Q: The target is a C_GCAxxG_C_C family probable redox protein from the Terrabacteria group: MLVEMMKKYRDKSKYDLSCSETMVYAANEAYDLHLDPNTFKALAPFSGGMWIEDVCGALTGSLAVLGIIFTNHVAHESEHLKALTLEFIEKFEAKLGSRNCAKLKENYRTEEEGCNSVIYAAGEVLDTIVVRELKTKK

The starting design is an 81-residue minibinder: SNERDARIRFAIFKNFLRFDAEEMEAKGENLGIAALHRAILAEAERLASLEEQVRYKERVLREHPEVLRRYEAFLDRMASQ

Folding the sequences together gives this model.
């Protein structure tokens, strides 16, 4: 369960991760991805909606996870990844009402939890897509 | 890749075992099945190689129809949210 792993990485007594970083750290452990440490660093600039409170870090971090799992070589050879990306964005926006960091902070941020509810909602959408795409009946 | 997909599928299988057992234990229902889930999860967590993991999952699902049924229901529920 991806959300449970996100709760681990949102524990401030042990970690100090942004929304985008949390998505990739949690997915790496939950899905056993064996990611290179530099992969996590690539997500740092997406923190705080790219530091300008634009696109939410939980959204961009989730897209990074989709790319890690579903890219066939490069983006232009990955039509299925494009479909999954568009689906994630649509479901994220339907569930939360916005893609924008400033708006999501206004609607969901609390003093005690920060943006945890946004992060966990993104995790539910991501987990649904990943499980669906990798489901195998034998 | 097939190898990465197989690792993710095994991780999902382990998550299923843990969460389904936790839910049955919390409700005080199906405690024999919950104990079986816990035993399978403990063995699954000892396995280091992908080949062993794939073979073990296949054996468990073949040998325990109740685990298979609950696993398929879990996957269907997760995929349709």
């Amino acid at each position: 369960m991806l959300v449970e792993m996100m709760k681990k990485y949102r524990d401030k007594s042990k970690y100090d991760l942004s929304c985008s970083e949390t998505m990739v750290y949690a997915a790496n452990e939950a899905y056993d991805l064996h990611l290179d440490p530099n992969t996590f660093k690539a997500l740092a600039p997406f923190s705080g909606g790219m530091w300008i409170e634009d696109v939410c870090g939980a959204l961009t971090g989730s897209l990074a996870v989709l790319g890690i799992i579903f890219t066939n070589h490069v983006a232009h050879e990955s039509e299925h990844l494009k479909a999954l990306t568009l689906e994630f964005i649509e479901k994220f926006e339907a569930k939360l009402g916005s893609r924008n960091c400033a708006k999501l902070k206004e609607n969901y941020r609390t003093e005690e939890e920060g943006c945890n509810s946004v992060i966990y909602a993104a995790g539910e959408v991501l987990d649904t897509i990943v499980v669906r795409e990798l489901k195998t009946k034998k | 890749s097939n190898e990465r997909d197989a690792r993710i599928r095994f991780a999902i299988f382990k998550n299923f075992l843990r969460f389904d057992a936790e839910e049955m234990e919390a409700k005080g229902e199906n405690l024999g099945i919950a104990a079986l889930h816990r035993a399978i999860l403990a063995e699954a967590e000892r396995l280091a190689s992908l080949e062993e993991q794939v073979r073990y999952k296949e054996r468990v699902l073949r040998e325990h129809p109740e685990v298979l049924r609950r696993y398929e229901a879990f996957l269907d529920r997760m995929a349709s949210q």

How does it sit on the target?

A: It binds mainly through its first and fourth helices. On helix 1, I8 nestles among target Y31, L33, I69 and L134, while R7 reaches the target loop from D32 to H34. Helix 4 lies along target D127 to K135. These structures and all the binding changes that follow are computed predictions, unconfirmed by measurement.

Q: What does E58→L do in binder helix 3?

A: It is predicted to be harmless but no gain, so the starting design remains the baseline. Glutamate forms a salt bridge with target K138, whereas leucine finds no lasting partner. Binder I12 also loses target V131. That bridge appears dispensable.

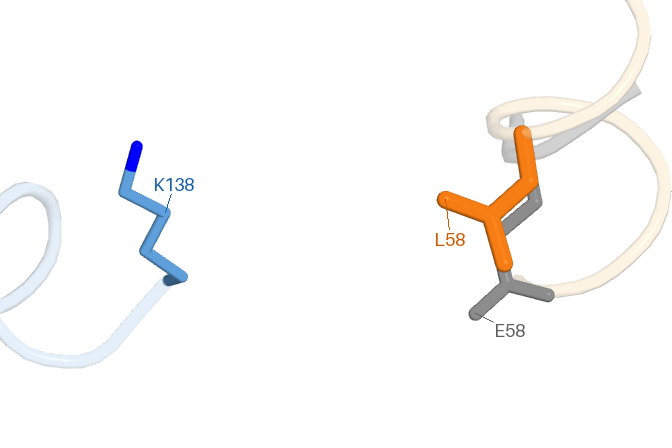
E58→L near target K138, with the old side chain gray, the new one orange and target residues blue. Dashes in these pictures mark polar contacts in a single prediction; only those that persist from model to model count as bonds in the text.

Q: And D76→Q in binder helix 4?

A: The variant ranks about the same and is set aside. A salt bridge to target K135 becomes a hydrogen bond, and binder F74 and M78 pick up target M1. A neutral polar partner seems adequate for this lysine.

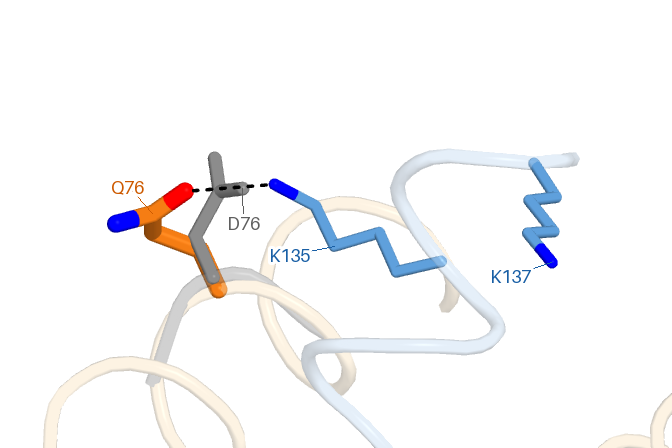
D76→Q beside target K135 and K137.

Q: What about D5→A in binder helix 1?

A: Computed binding is essentially unchanged, and the baseline stays. Aspartate rests against target L134, which the shorter alanine only grazes, and binder I12 loses target V131. Neither contact seems decisive here.

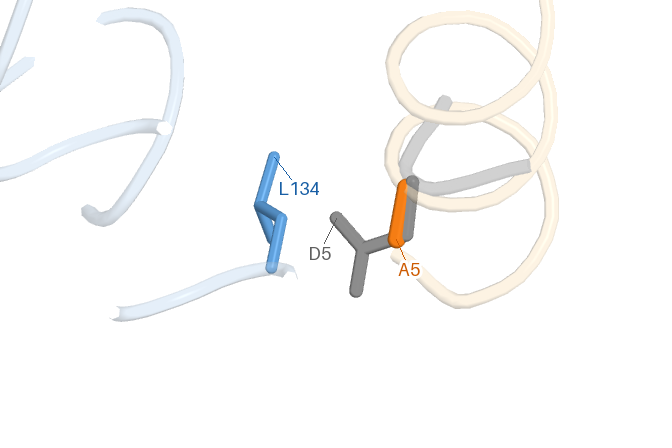
D5→A beside target L134.

Q: Next door on the binder, how does R4→I fare?

A: It ranks better and becomes the baseline. Arginine's hydrogen bond to the backbone of target I68 gives way to light contact with target L33 and I68. Binder D5 gains a salt bridge to target K137, and binder R7 a hydrogen bond to the target's L33 backbone. Isoleucine may suit this nonpolar patch, though the benefit could come through those neighbors.

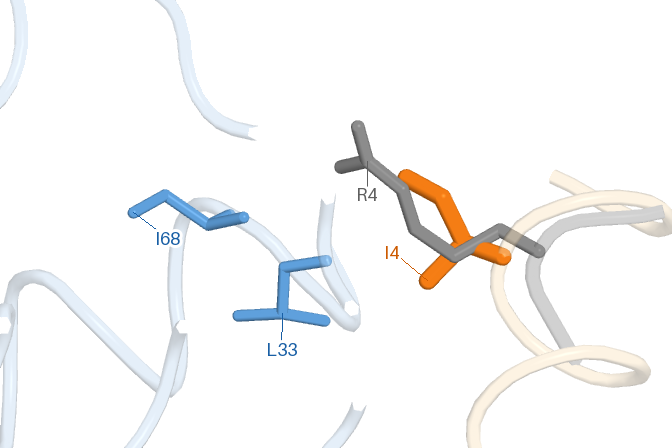
R4→I with target L33 and I68.

Q: What happens with R7→K in binder helix 1?

A: Computed binding goes down sharply, so R7 stays. Arginine hydrogen-bonds to the backbone of target D32 and L33 and lies against D32 and H34. With lysine, the binder cannot be placed reliably. Positive charge alone seems insufficient, perhaps because lysine lacks arginine's flat tip with its several hydrogen-bond donors.

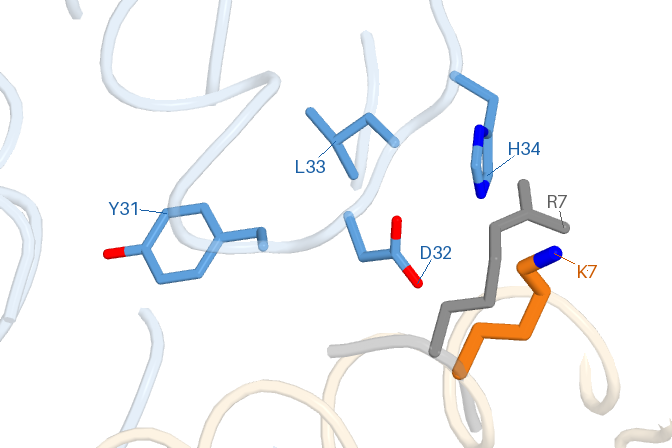
R7→K with target Y31, D32, L33 and H34.

Q: And R7→Q at the same position?

A: It ranks far worse and is dropped. Glutamine keeps the bond to the target's D32 backbone but loses L33 and H34. New contacts from binder A11 to target D32 and binder N15 to target A30 apparently cannot replace the fuller grip on the loop.

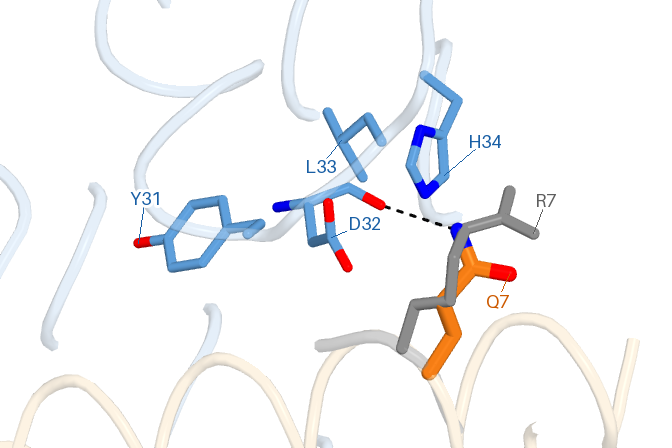
R7→Q beside target Y31 through H34.

Q: What does R9→W do on that binder helix?

A: It is expected to reduce affinity greatly and is not kept. Arginine touches target L134 and hydrogen-bonds to its backbone. The tryptophan variant has no dependable binding arrangement, so crowding by the rigid ring is only a guess.

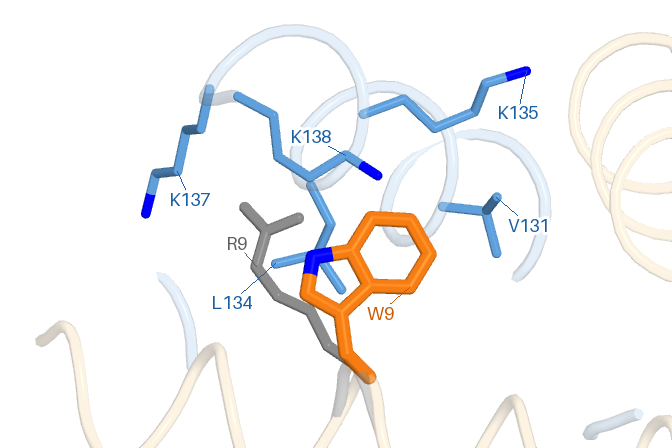
R9→W with target V131, L134, K135, K137 and K138.

Q: How about binder R7→G?

A: This swap is predicted to be very harmful, and the baseline holds. Arginine's loop contacts vanish, leaving a faint touch on target Y31, although binder N15 gains a hydrogen bond to the target's A30 backbone. Glycine has no side chain to reach the loop and may also loosen the helix.

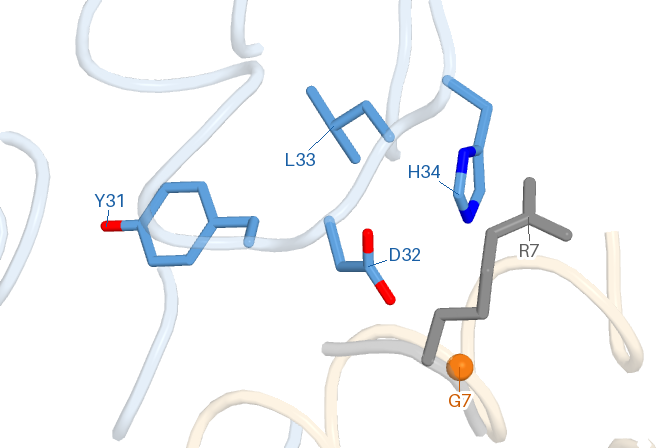
R7→G near target Y31 through H34.

Q: Farther along binder helix 1, what about N15→Y?

A: Computed binding goes up, and Y15 joins I4 in the baseline. Both asparagine and tyrosine contact target M1, so no new partner explains the gain. The aromatic ring may simply offer methionine a broader surface.

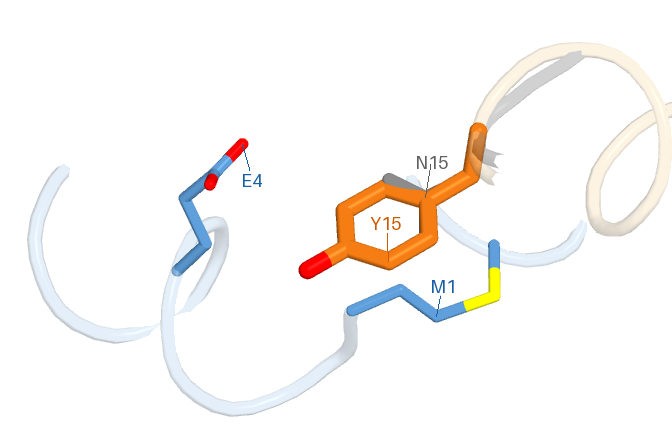
N15→Y with target M1 and E4.

Q: What comes of binder R9→L?

A: It is predicted to be helpful and is carried forward. Leucine gives up the backbone hydrogen bond to target L134 but still leans on that residue and adds target K137. On binder helix 4, E72 gains a salt bridge with target K138, which binder L75 now touches too. Given the tryptophan result, a modest nonpolar side chain seems to fit this end of the target helix better than a bulky one.

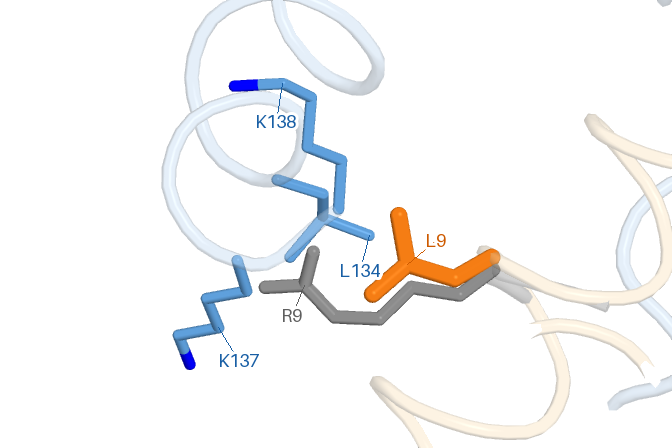
R9→L with target L134, K137 and K138.

Q: And A79→L in binder helix 4?

A: The variant ranks far worse, so alanine stays. Leucine meets the same target residues, V131, R132 and K135, but binder L9 loses target K137 and binder E72 loses target K138. The extra bulk may wedge the helix away from its seat.

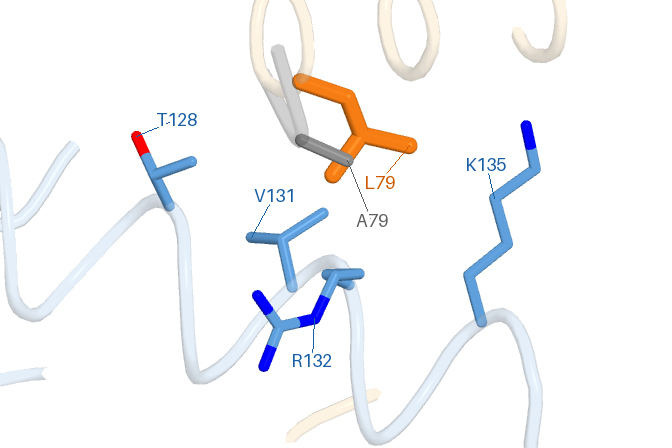
A79→L with target T128, V131, R132 and K135.

Q: What if binder helix 1 takes A11→E, I12→L and F19→R together?

A: The combination is expected to enhance affinity, and all three enter the baseline. Position 11 extends from target Y31 to A30 and D32 as well, despite glutamate sharing D32's negative charge. L12 keeps target M1 and adds V131. R19 forms a salt bridge with target E4, where phenylalanine has no stable contact in the preceding baseline.

Elsewhere, binder L68 gains target K138, binder L75 trades that lysine for target V131, and binder R7 loses its bond to target L33. Charge pairing and closer packing are both plausible reasons, but no single swap can take the credit.

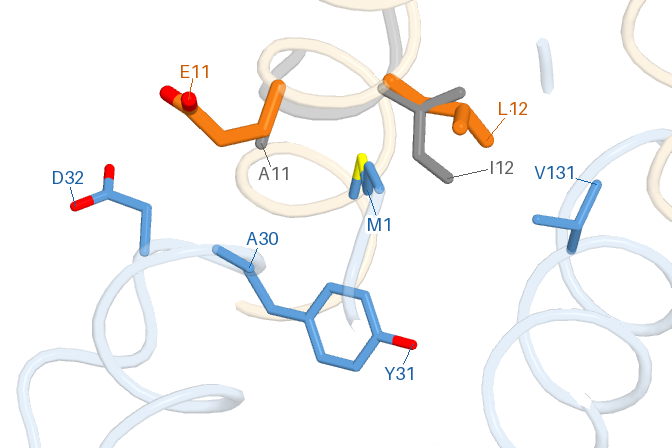
A11→E and I12→L with target M1, A30, Y31, D32 and V131.

Q: On this baseline, what does binder R7→D do?

A: Computed binding falls steeply, and the swap is discarded. Here arginine lies against target D32 and H34 and hydrogen-bonds to H34. Aspartate yields no trustworthy placement. It is probably too short for those contacts and may repel target D32.

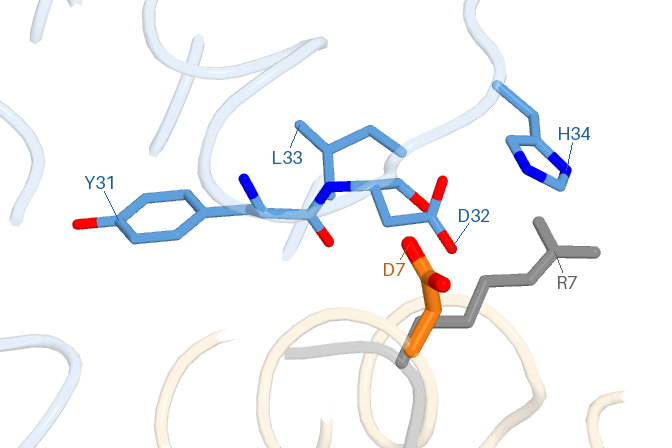
R7→D laid onto the earlier design's pose, with target Y31 through H34.

Q: How does E72→Q fare in binder helix 4?

A: It ranks worse and is not adopted. Glutamate's salt bridge with target K138 disappears, and glutamine holds nothing steadily. Binder L9 loses target K137, and binder L68 loses target K138. Since the two side chains are similar in size, charge probably matters.

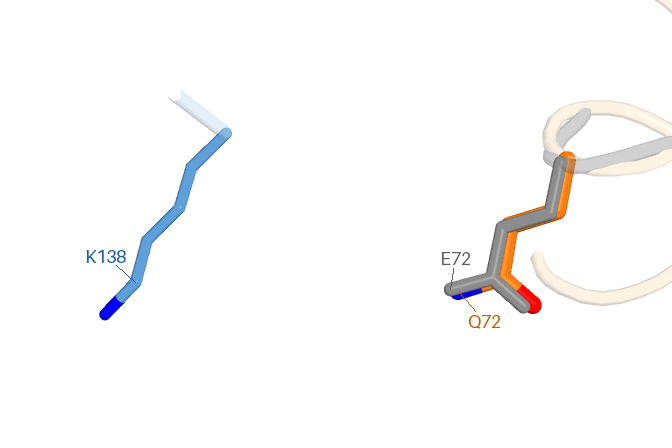
E72→Q near target K138.

Q: And E72→R there?

A: It is predicted to be harmful, so E72 remains. Arginine makes no lasting contact and would present a like charge to target K138. The same L9 and L68 contacts go, along with binder K57's hydrogen bond to the target's K138 backbone. The salt bridge may help hold the target's tail against several binder residues.

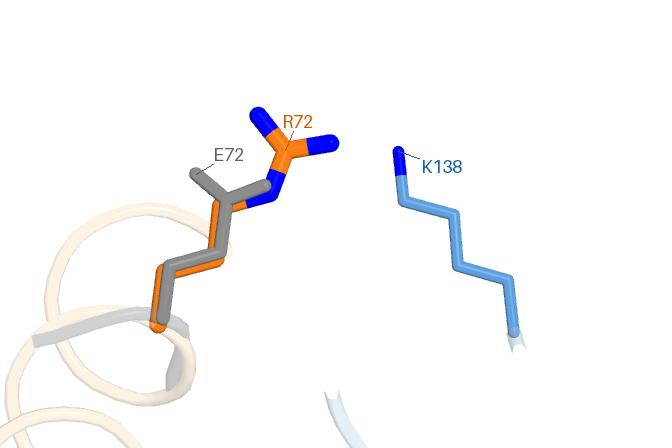
E72→R near target K138.

Q: What about S1→K at the binder's tip, with L68→I and L75→A in helix 4?

A: Together they rank far worse, and none is kept. Position 1 loses a slight touch on target I69, and position 68 loses target K138. Position 75 retains target K135 but lets go of V131. Binder L9, K57 and E72 also shed contacts with the target's tail, while binder M78 gains target M1. Thinner packing along helix 4 is a plausible cause, but the swaps' effects cannot be separated.

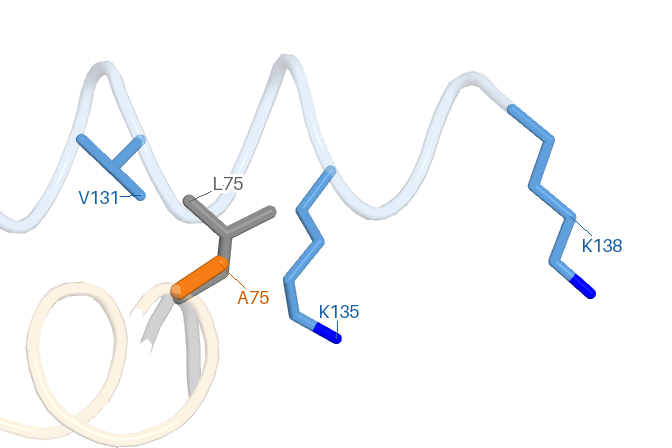
L75→A with target V131, K135 and K138.

Q: What does binder D76→N do?

A: It is predicted to be harmless, with no advantage, so D76 stays. As with glutamine, a hydrogen bond replaces the salt bridge to target K135, again suggesting that this charge is optional.

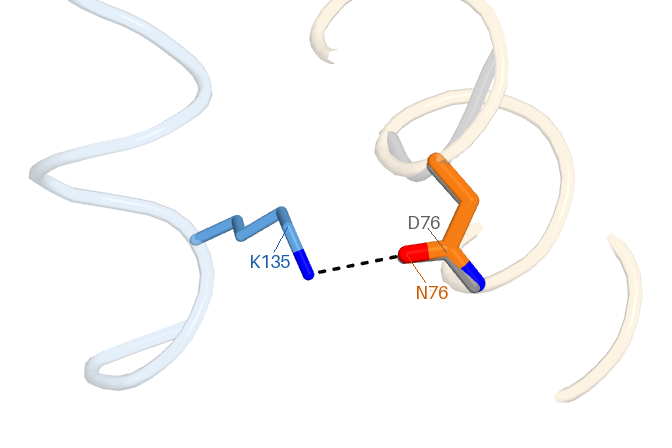
D76→N beside target K135.

Q: Which design ranks best overall?

A: The one carrying R4→I, R9→L, A11→E, I12→L, N15→Y and F19→R. It ranks far better than the start, and its interface is predicted with confidence.

Its sequence is: SNEIDARILFELFKYFLRRDAEEMEAKGENLGIAALHRAILAEAERLASLEEQVRYKERVLREHPEVLRRYEAFLDRMASQ

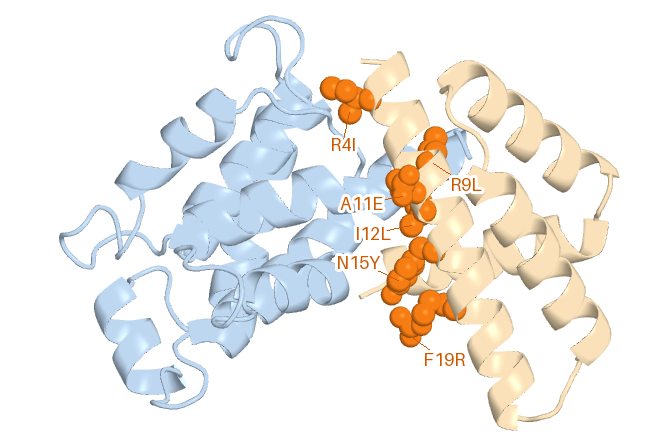
The final complex, with the target pale blue, the binder pale orange and side chains that differ from the start as orange spheres.

Q: So what does this target want from a binder?

A: The predictions favor a nonpolar face on helix 1: I4 and I8 at target I69, I8 and L9 at target L134, and L12 and Y15 at target M1. Polar contacts frame it, above all arginine at position 7 for the target's D32 to H34 loop. Binder R18 and R19 pair with target E4, though E11, L12 and R19 are supported only as a group.

On helix 4, they favor glutamate at 72 for target K138 and a small residue at 79, probably with the leucines at 68 and 75 intact. Position 76 accepts an acid or an amide. They disfavor replacing R7, even with lysine, placing tryptophan at 9 or leucine at 79, and removing or reversing the charge at 72.